The target is a bacterial MoaD/ThiS family protein with this sequence: MQVCIPPPLRSYTGGRARVEVVGSTLGAVLDALDARYPGLRFRIVDEQDRIRPHIRFIVREEFAPTLAYPLETGDEVQIICALSGGSSDLNFNHQGTKTPRRQGRFVPWASP

The starting binder is a nanobody (VHH) of 112 residues: EVQLVESGGGLVQAGGSLRLSCVASGITDGLKIMAWYRQPPGNERDWVATIVKKGTDYADSVKGRFTVSRDNAKNTLYLQMNSLEPEDTATYYCWDYFREIWGQGTLVTVSS

The predicted pose of the binder on its target:
Amino acid sequence: MQVCIPPPLRSYTGGRARVEVVGSTLGAVLDALDARYPGLRFRIVDEQDRIRPHIRFIVREEFAPTLAYPLETGDEVQIICALSGGSSDLNFNHQGTKTPRRQGRFVPWASP
Amino acid sequence: EVQLVESGGGLVQAGGSLRLSCVASGITDGLKIMAWYRQPPGNERDWVATIVKKGTDYADSVKGRFTVSRDNAKNTLYLQMNSLEPEDTATYYCWDYFREIWGQGTLVTVSS
């Protein structure tokens, strides 16, 4: 099945927006993703295996609220990152100065 | 090609209501996973709401006050905003997750 990776997580997949993996549940898919891209699962679930508050999964055009959510052959998994303030990279992308990001229409989720 | 155009923004008094529209042009297969984001002046873009075929989800800050909906016959996404507060002042954008495109934005200013 194809997994659509949100832009903030694409550094873990070498910039790939879509990744092919196998798994019969969301949890199995996340395990397969982490096996290929170490560290990716931690960005999606916390230390207690709870889906992080800013992460959503969409399967068959409905929200999939748990890692036990069953998947079928041919399913596509959309991972959504609903970060407040755009992305978390505001604090990491500063060059040590307090320069606010005042660019006009900034689109953190789109890439050229 | 596909374009998203937001409208309905303006100046409104605190406690008031406003309805935003996002019209998608160039679409032949309908709206899929759509969202509203907002960018307060001088701040980063914040997630507001997401709508899928069988559900909606909202940021905690707008739950109970905002309602996202869509009219698939018109390829239009709506955001009904009630009980507006000065903190809701922002440029509001619609986002198409599948096509990864933003609208141009519509400014909402809530005066105290």

The site centres on the target's strand residues Arg56, Ile58, Gln78, Ile80 and Cys81. Around them lie a loop carrying Glu61, Glu62 and Phe63, another running from Ala82 to Ser87, and a helical patch with Pro7 and Arg10. Residues are numbered sequentially along each chain, without an antibody numbering scheme. Every structure and binding outcome here is computed, and none is measured. Each candidate is compared with the reference, the best design up to that point.

The first replacement is T50W in CDR2, where the binder's threonine rests against the target's Phe63. The modelled interaction gets stronger, and this candidate becomes the reference. The pose shifts, Trp50 lies on the target's Ile80, and the binder's Tyr97 gains contact with Gln78 and Ile79, including a hydrogen bond to the Ile79 backbone. The broad indole probably covers hydrophobic surface that threonine cannot reach.

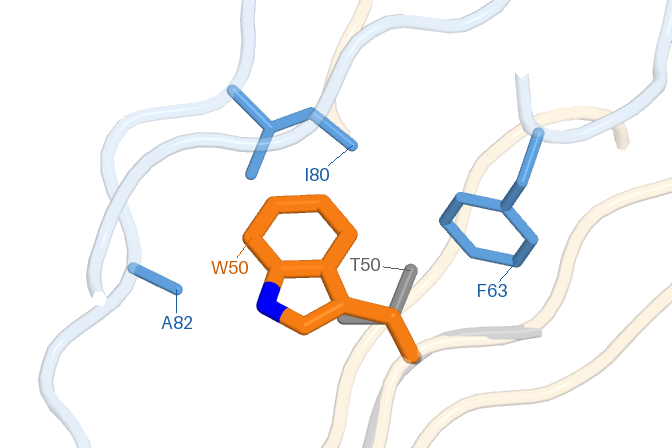
T50W with the old binder laid onto the new pose, showing the old side chain in gray, the new one in orange and the target's Phe63, Ile80 and Ala82 in blue. In every panel, a dashed line is a polar contact in that particular model; the description keeps to bonds found in a majority of the models.

K54F changes a CDR2 lysine that touches the target's Glu62 and makes a backbone-to-backbone hydrogen bond with Glu61. The candidate outperforms the reference in silico and takes its place. Phe54 keeps that bond and lies against both glutamates, although the binder's Lys53 loses a salt bridge to Glu61. Even beside an acidic loop, a ring covering the glutamates' nonpolar carbons seems worth more than a positive charge.

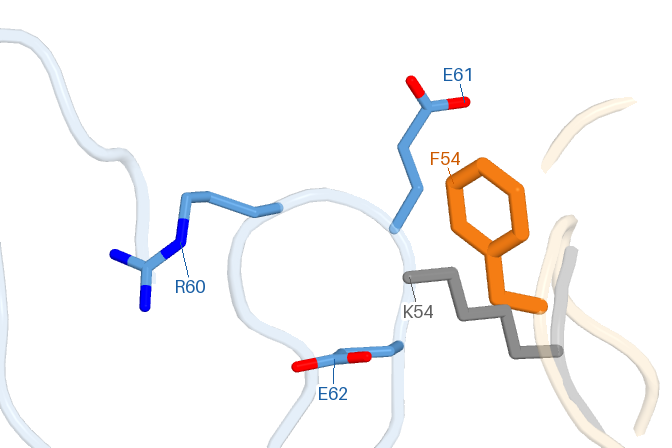
K54F beside the target's Arg60, Glu61 and Glu62.

In CDR3, F98I replaces a phenylalanine that leans on the target's Gln78. Predicted binding is much weaker. Ile98 makes no lasting contact, the pose moves, and the binder's Tyr97 leaves Ile79. The shorter, branched side chain may be unable to support this edge of the interface as a flat ring does.

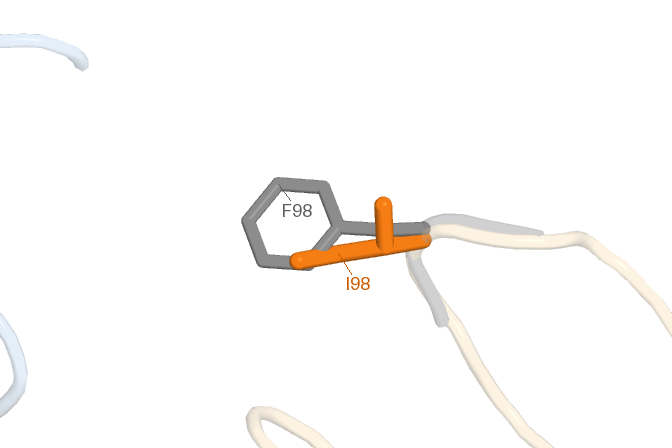
F98I with the old binder laid onto the new pose, with no target residue near enough to be drawn.

W95Y alters a CDR3 tryptophan that has no consistent contact with the target. The modelled interaction is essentially unchanged, so the reference stays. Tyr95 also stays clear of the target. In a shifted pose, the binder's Ile33 reaches Ile80, Tyr37 hydrogen-bonds to the Cys81 backbone and Asp46 forms a salt bridge with Arg105, while Tyr97 lets go of Gln78 and Ile79. These gains and losses appear to cancel.

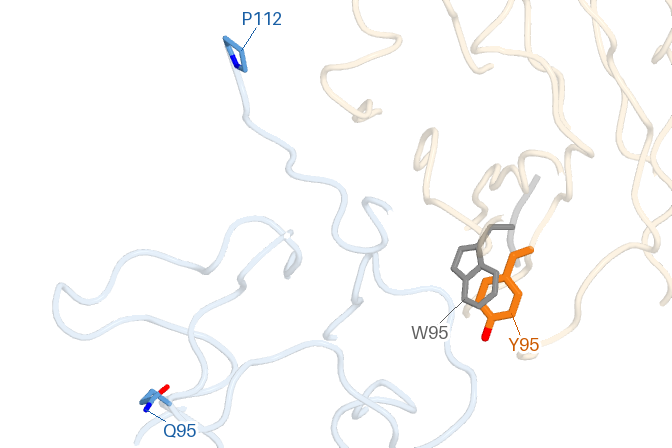
W95Y with the target's Gln95 and Pro112.

G55N adds a side chain to a CDR2 glycine that only grazes the target's Phe63. This candidate underperforms badly in silico. It has no reliable predicted pose, so its contacts cannot be read. The loop may need glycine's backbone freedom, or there may be no room for a side chain.

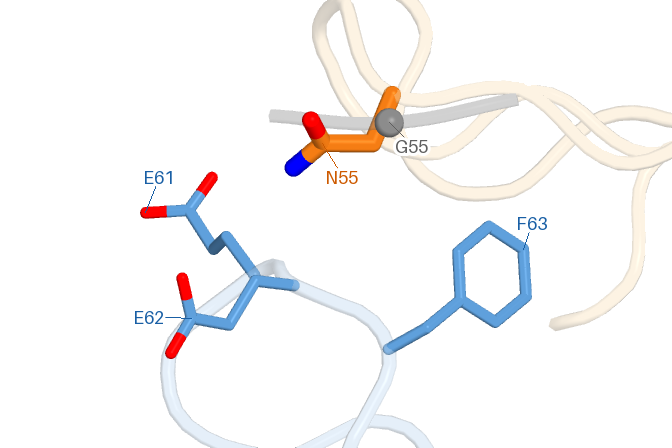
G55N laid onto the earlier design's pose, near the target's Glu61, Glu62 and Phe63.

The binder's Lys53 sits against the target's Glu61, and K53Y makes it aromatic. The modelled interaction gets far weaker. Tyr53 still touches Glu61, and the distant Tyr97 of the binder loses Ile79, which hardly explains so large a drop. Lysine's charge may help near the acidic loop even without a steady salt bridge.

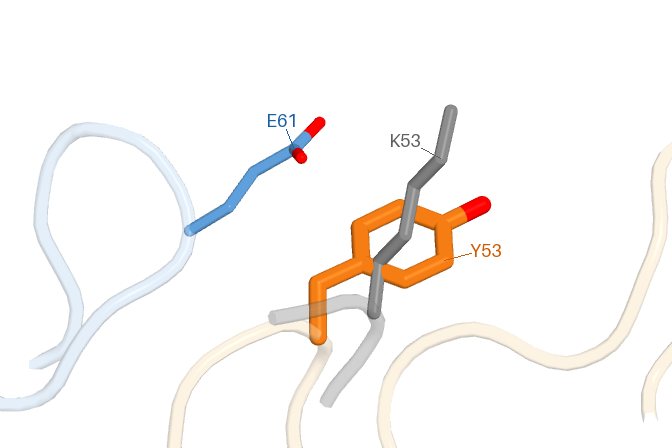
K53Y next to the target's Glu61.

V52Q replaces the CDR2 valine nestled among the target's Ile58, Glu62 and Phe63. Predicted binding weakens sharply, and the binder is no longer placed with confidence. A longer, polar side chain is probably a poor fit for this compact, partly hydrophobic space.

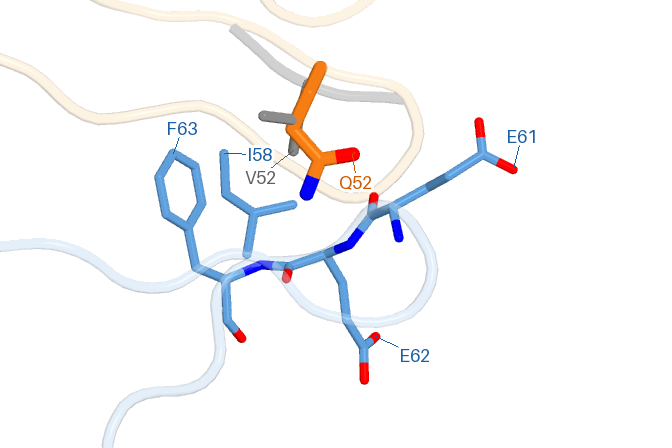
V52Q laid onto the earlier design's pose, among the target's Ile58, Glu61, Glu62 and Phe63.

F54L exchanges the binder's ring at position 54, which lies on the target's Glu61 and Glu62, for an aliphatic side chain. The candidate underperforms in silico by a wide margin. Leu54 keeps both contacts and the backbone hydrogen bond, but the pose shifts. The binder's Ile33 and Tyr97 leave Gln78 and Trp47 leaves Ala82, while Ile33 gains Ile80 and Trp50 gains Phe63 and Ala82. The benefit of phenylalanine therefore seems to depend on its size or flatness, beyond hydrophobicity alone.

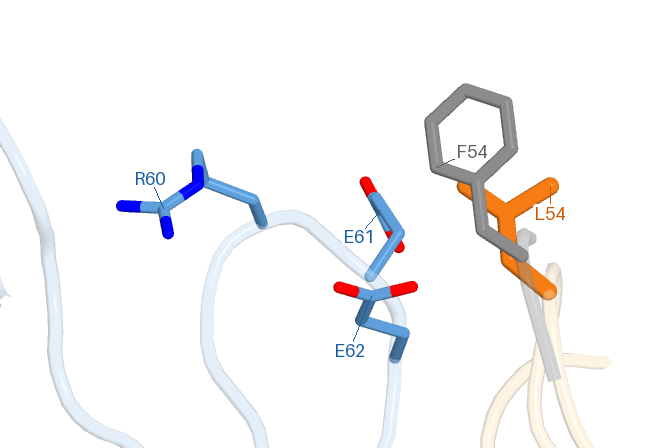
F54L beside the target's Arg60, Glu61 and Glu62.

F98Y adds a hydroxyl to the binder's ring that rests on the target's Gln78. Predicted binding stays about level, and the replacement is not kept. With a shift in pose, Tyr98 retains the contact and adds a hydrogen bond to Gln78. That bond may only repay the cost of taking the polar groups out of water. Set beside F98I, this suggests that the ring is what matters.

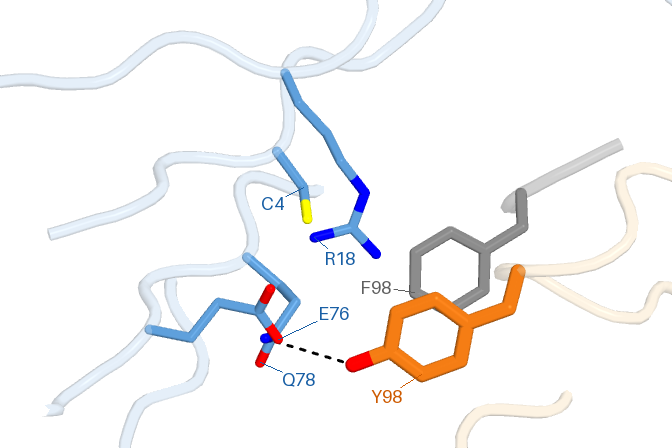
F98Y with the target's Cys4, Arg18, Glu76 and Gln78.

Y97E replaces a CDR3 tyrosine that spans the target's Gln78, Ile79 and Ile80 and hydrogen-bonds to the Ile79 backbone. The modelled interaction gets stronger, making this candidate the reference. Glu97 touches only Ile80, and the binder's Phe98 leaves Gln78. In the new pose, however, Trp50 extends its contact to the target's Arg56, Cys81 and Ala82. Glu97 forms no salt bridge, so the gain plausibly comes from letting the tryptophan settle more fully.

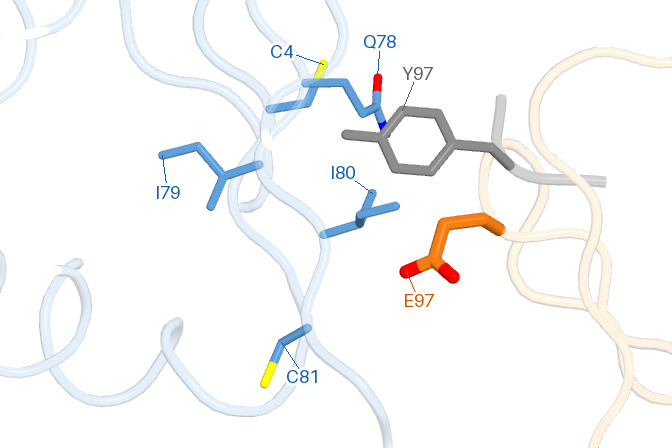
Y97E with the target's Cys4, Gln78, Ile79, Ile80 and Cys81.

In CDR1, I33F enlarges an isoleucine that meets the target's Ile58, Gln78 and Ile80. Predicted binding is far weaker. Phe33 keeps the isoleucine contacts but loses Gln78, and as the pose moves, the binder's Val52 comes away from Glu61 and Glu62. The ring is likely too bulky and displaces the neighbouring CDR2.

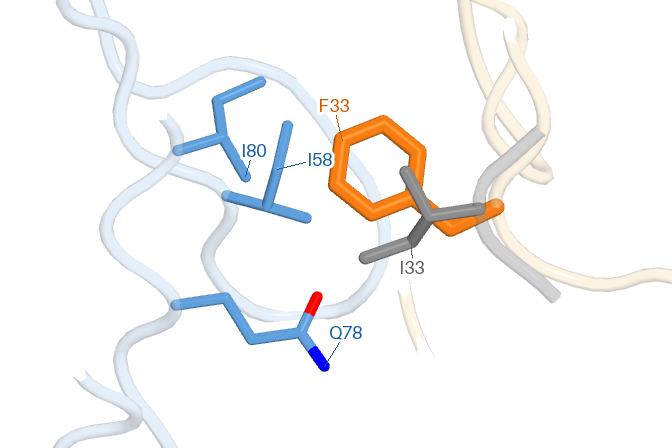
I33F with the old binder laid onto the new pose, near the target's Ile58, Gln78 and Ile80.

E100K reverses the charge of a CDR3 glutamate that touches the target's Pro7 and forms a salt bridge with Arg10. In silico, the candidate underperforms severely. Lys100 finds no steady partner and the pose shifts. The binder's Trp50 loses Arg56 and Cys81 and Tyr37 loses Leu83, while Trp47 and Asp57 pack against Arg56. Trading attraction to Arg10 for repulsion is the likely cause.

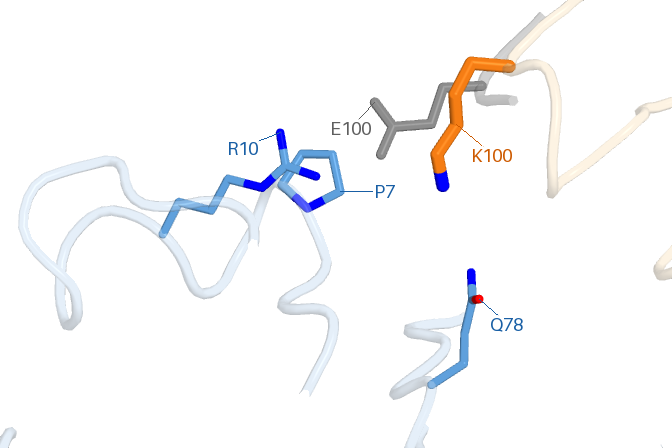
E100K with the target's Pro7, Arg10 and Gln78.

E97P puts proline in place of the binder's glutamate that lies on the target's Ile80. The modelled interaction becomes much weaker, and no dependable pose emerges. Since this position accommodates both tyrosine and glutamate, the trouble probably lies in the backbone, which proline constrains and deprives of its amide hydrogen.

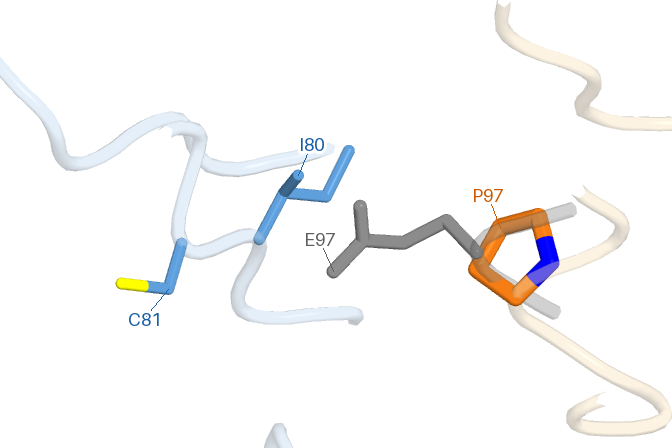
E97P near the target's Ile80 and Cys81.

V52Y places an aromatic ring where the binder's valine now contacts the target's Ile58, Glu61, Glu62 and Phe63. Predicted binding is again much weaker, with the binder's placement uncertain. Glutamine and tyrosine are both larger and more polar than valine, which points to a need for a small nonpolar residue.

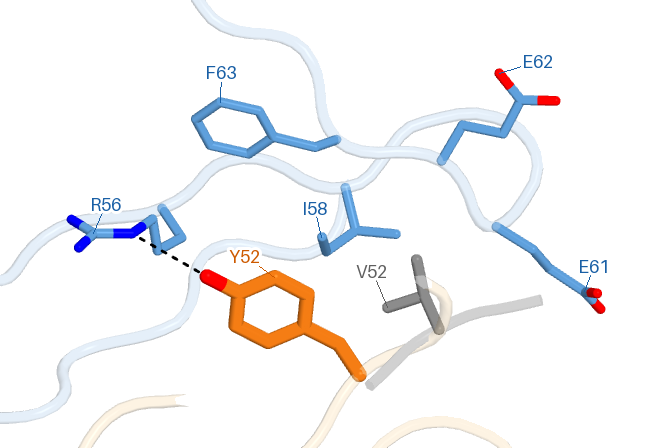
V52Y with the target's Arg56, Ile58, Glu61, Glu62 and Phe63.

W50T restores the binder's original threonine, removing the indole that covers the target's Arg56, Ile80, Cys81 and Ala82. The candidate underperforms in silico. Thr50 touches only Phe63. The pose shifts, bringing the binder's Trp47 to Arg56 and Trp95 to the target's Trp109, while Tyr37 loses Leu83. Those new contacts apparently cannot make up for the tryptophan, whose advantage persists alongside Phe54 and Glu97.

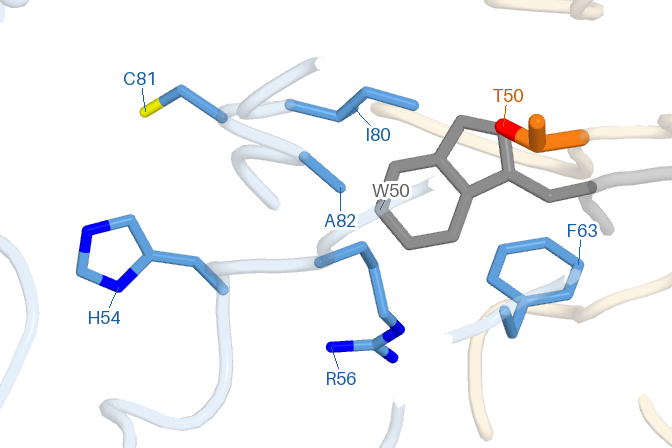
W50T with the target's His54, Arg56, Phe63, Ile80, Cys81 and Ala82.

D57L replaces a CDR2 aspartate that forms a salt bridge with the target's Arg56 and touches Phe63. The modelled interaction gets considerably weaker. Leu57 contacts both residues but cannot pair with the charge. In the altered pose, the binder's Trp50 loses Arg56 and Cys81, and Tyr37 loses Leu83. The salt bridge may also hold Arg56 where the indole can lie against it.

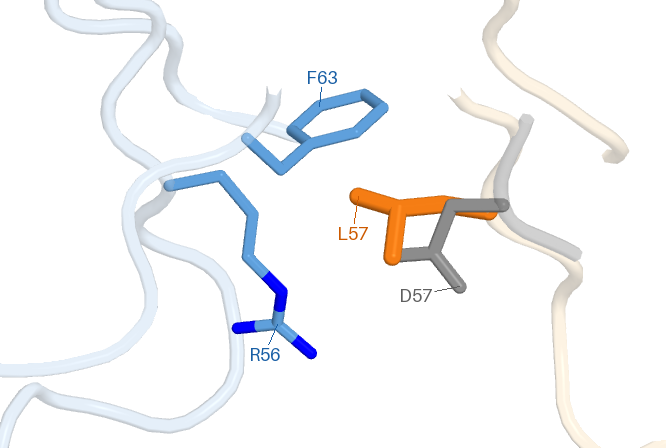
D57L beside the target's Arg56 and Phe63.

W50I puts an aliphatic residue in place of the binder's tryptophan on the target's Arg56, Ile80, Cys81 and Ala82. Predicted binding falls steeply. Ile50 reaches only Phe63 and Ile80, the pose moves, and the binder's Tyr37 again loses Leu83. Neither isoleucine nor threonine spans the patch, suggesting that the indole's breadth is needed. The contacts do not explain why isoleucine gives the larger loss.

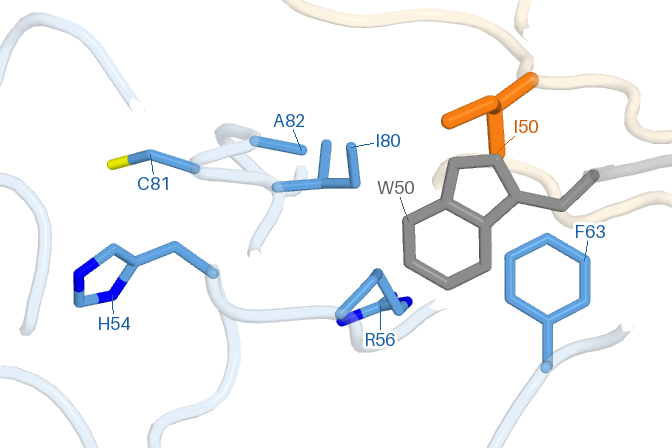
W50I with the target's His54, Arg56, Phe63, Ile80, Cys81 and Ala82.

W95I shrinks the CDR3 tryptophan, which in the current reference touches the target's Leu83. The candidate performs about the same in silico, and the reference stands. Ile95 has no persistent target contact, and a change in pose takes the binder's Glu97 off Ile80. As with W95Y, position 95 appears to contribute little.

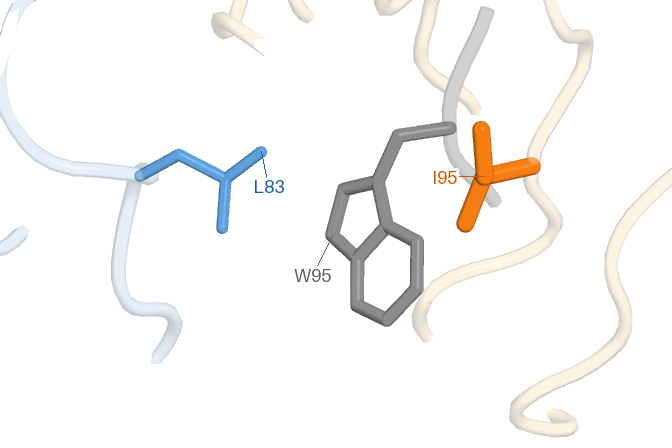
W95I near the target's Leu83.

The best design carries T50W, K54F and Y97E. Its interface is confidently modelled, and its predicted binding is much stronger than that of the starting nanobody. Its sequence is: EVQLVESGGGLVQAGGSLRLSCVASGITDGLKIMAWYRQPPGNERDWVAWIVKFGTDYADSVKGRFTVSRDNAKNTLYLQMNSLEPEDTATYYCWDEFREIWGQGTLVTVSS

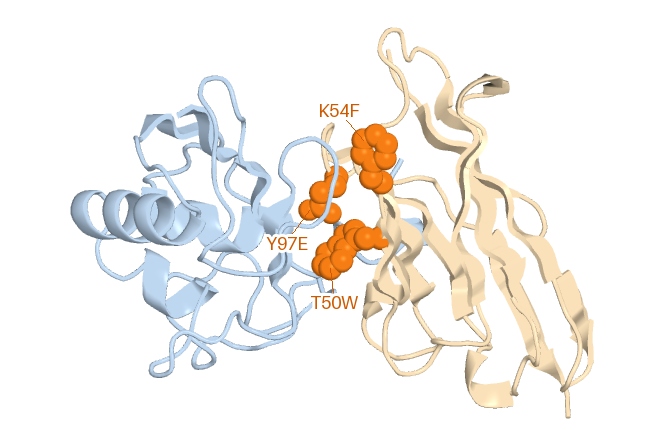
The whole final complex, with the target in pale blue, the binder in pale orange and the side chains that differ from the start as orange spheres.

The predictions favor a binder anchored by CDR2, with a broad tryptophan at position 50 across the target's Arg56, Ile80, Cys81 and Ala82. Beside it, they favor compact hydrophobic residues, Ile33 and Val52, against the target's Ile58. Along the target's Glu61 and Glu62, the preferred binder residues are Lys53, an aromatic Phe54 and a glycine at 55. Acidic side chains belong opposite the target's arginines, Asp57 with Arg56 and Glu100 with Arg10.

In CDR3, glutamate is favored over tyrosine at 97, despite touching less of the target. Position 98 prefers a ring, though this was tested only before Y97E drew it away from Gln78, and position 95 tolerates both tyrosine and isoleucine. The models argue against extra bulk at 33, 52 or 55, smaller side chains at 50, tyrosine at 53, leucine at 54, proline at 97 and the loss of either acid that pairs with an arginine.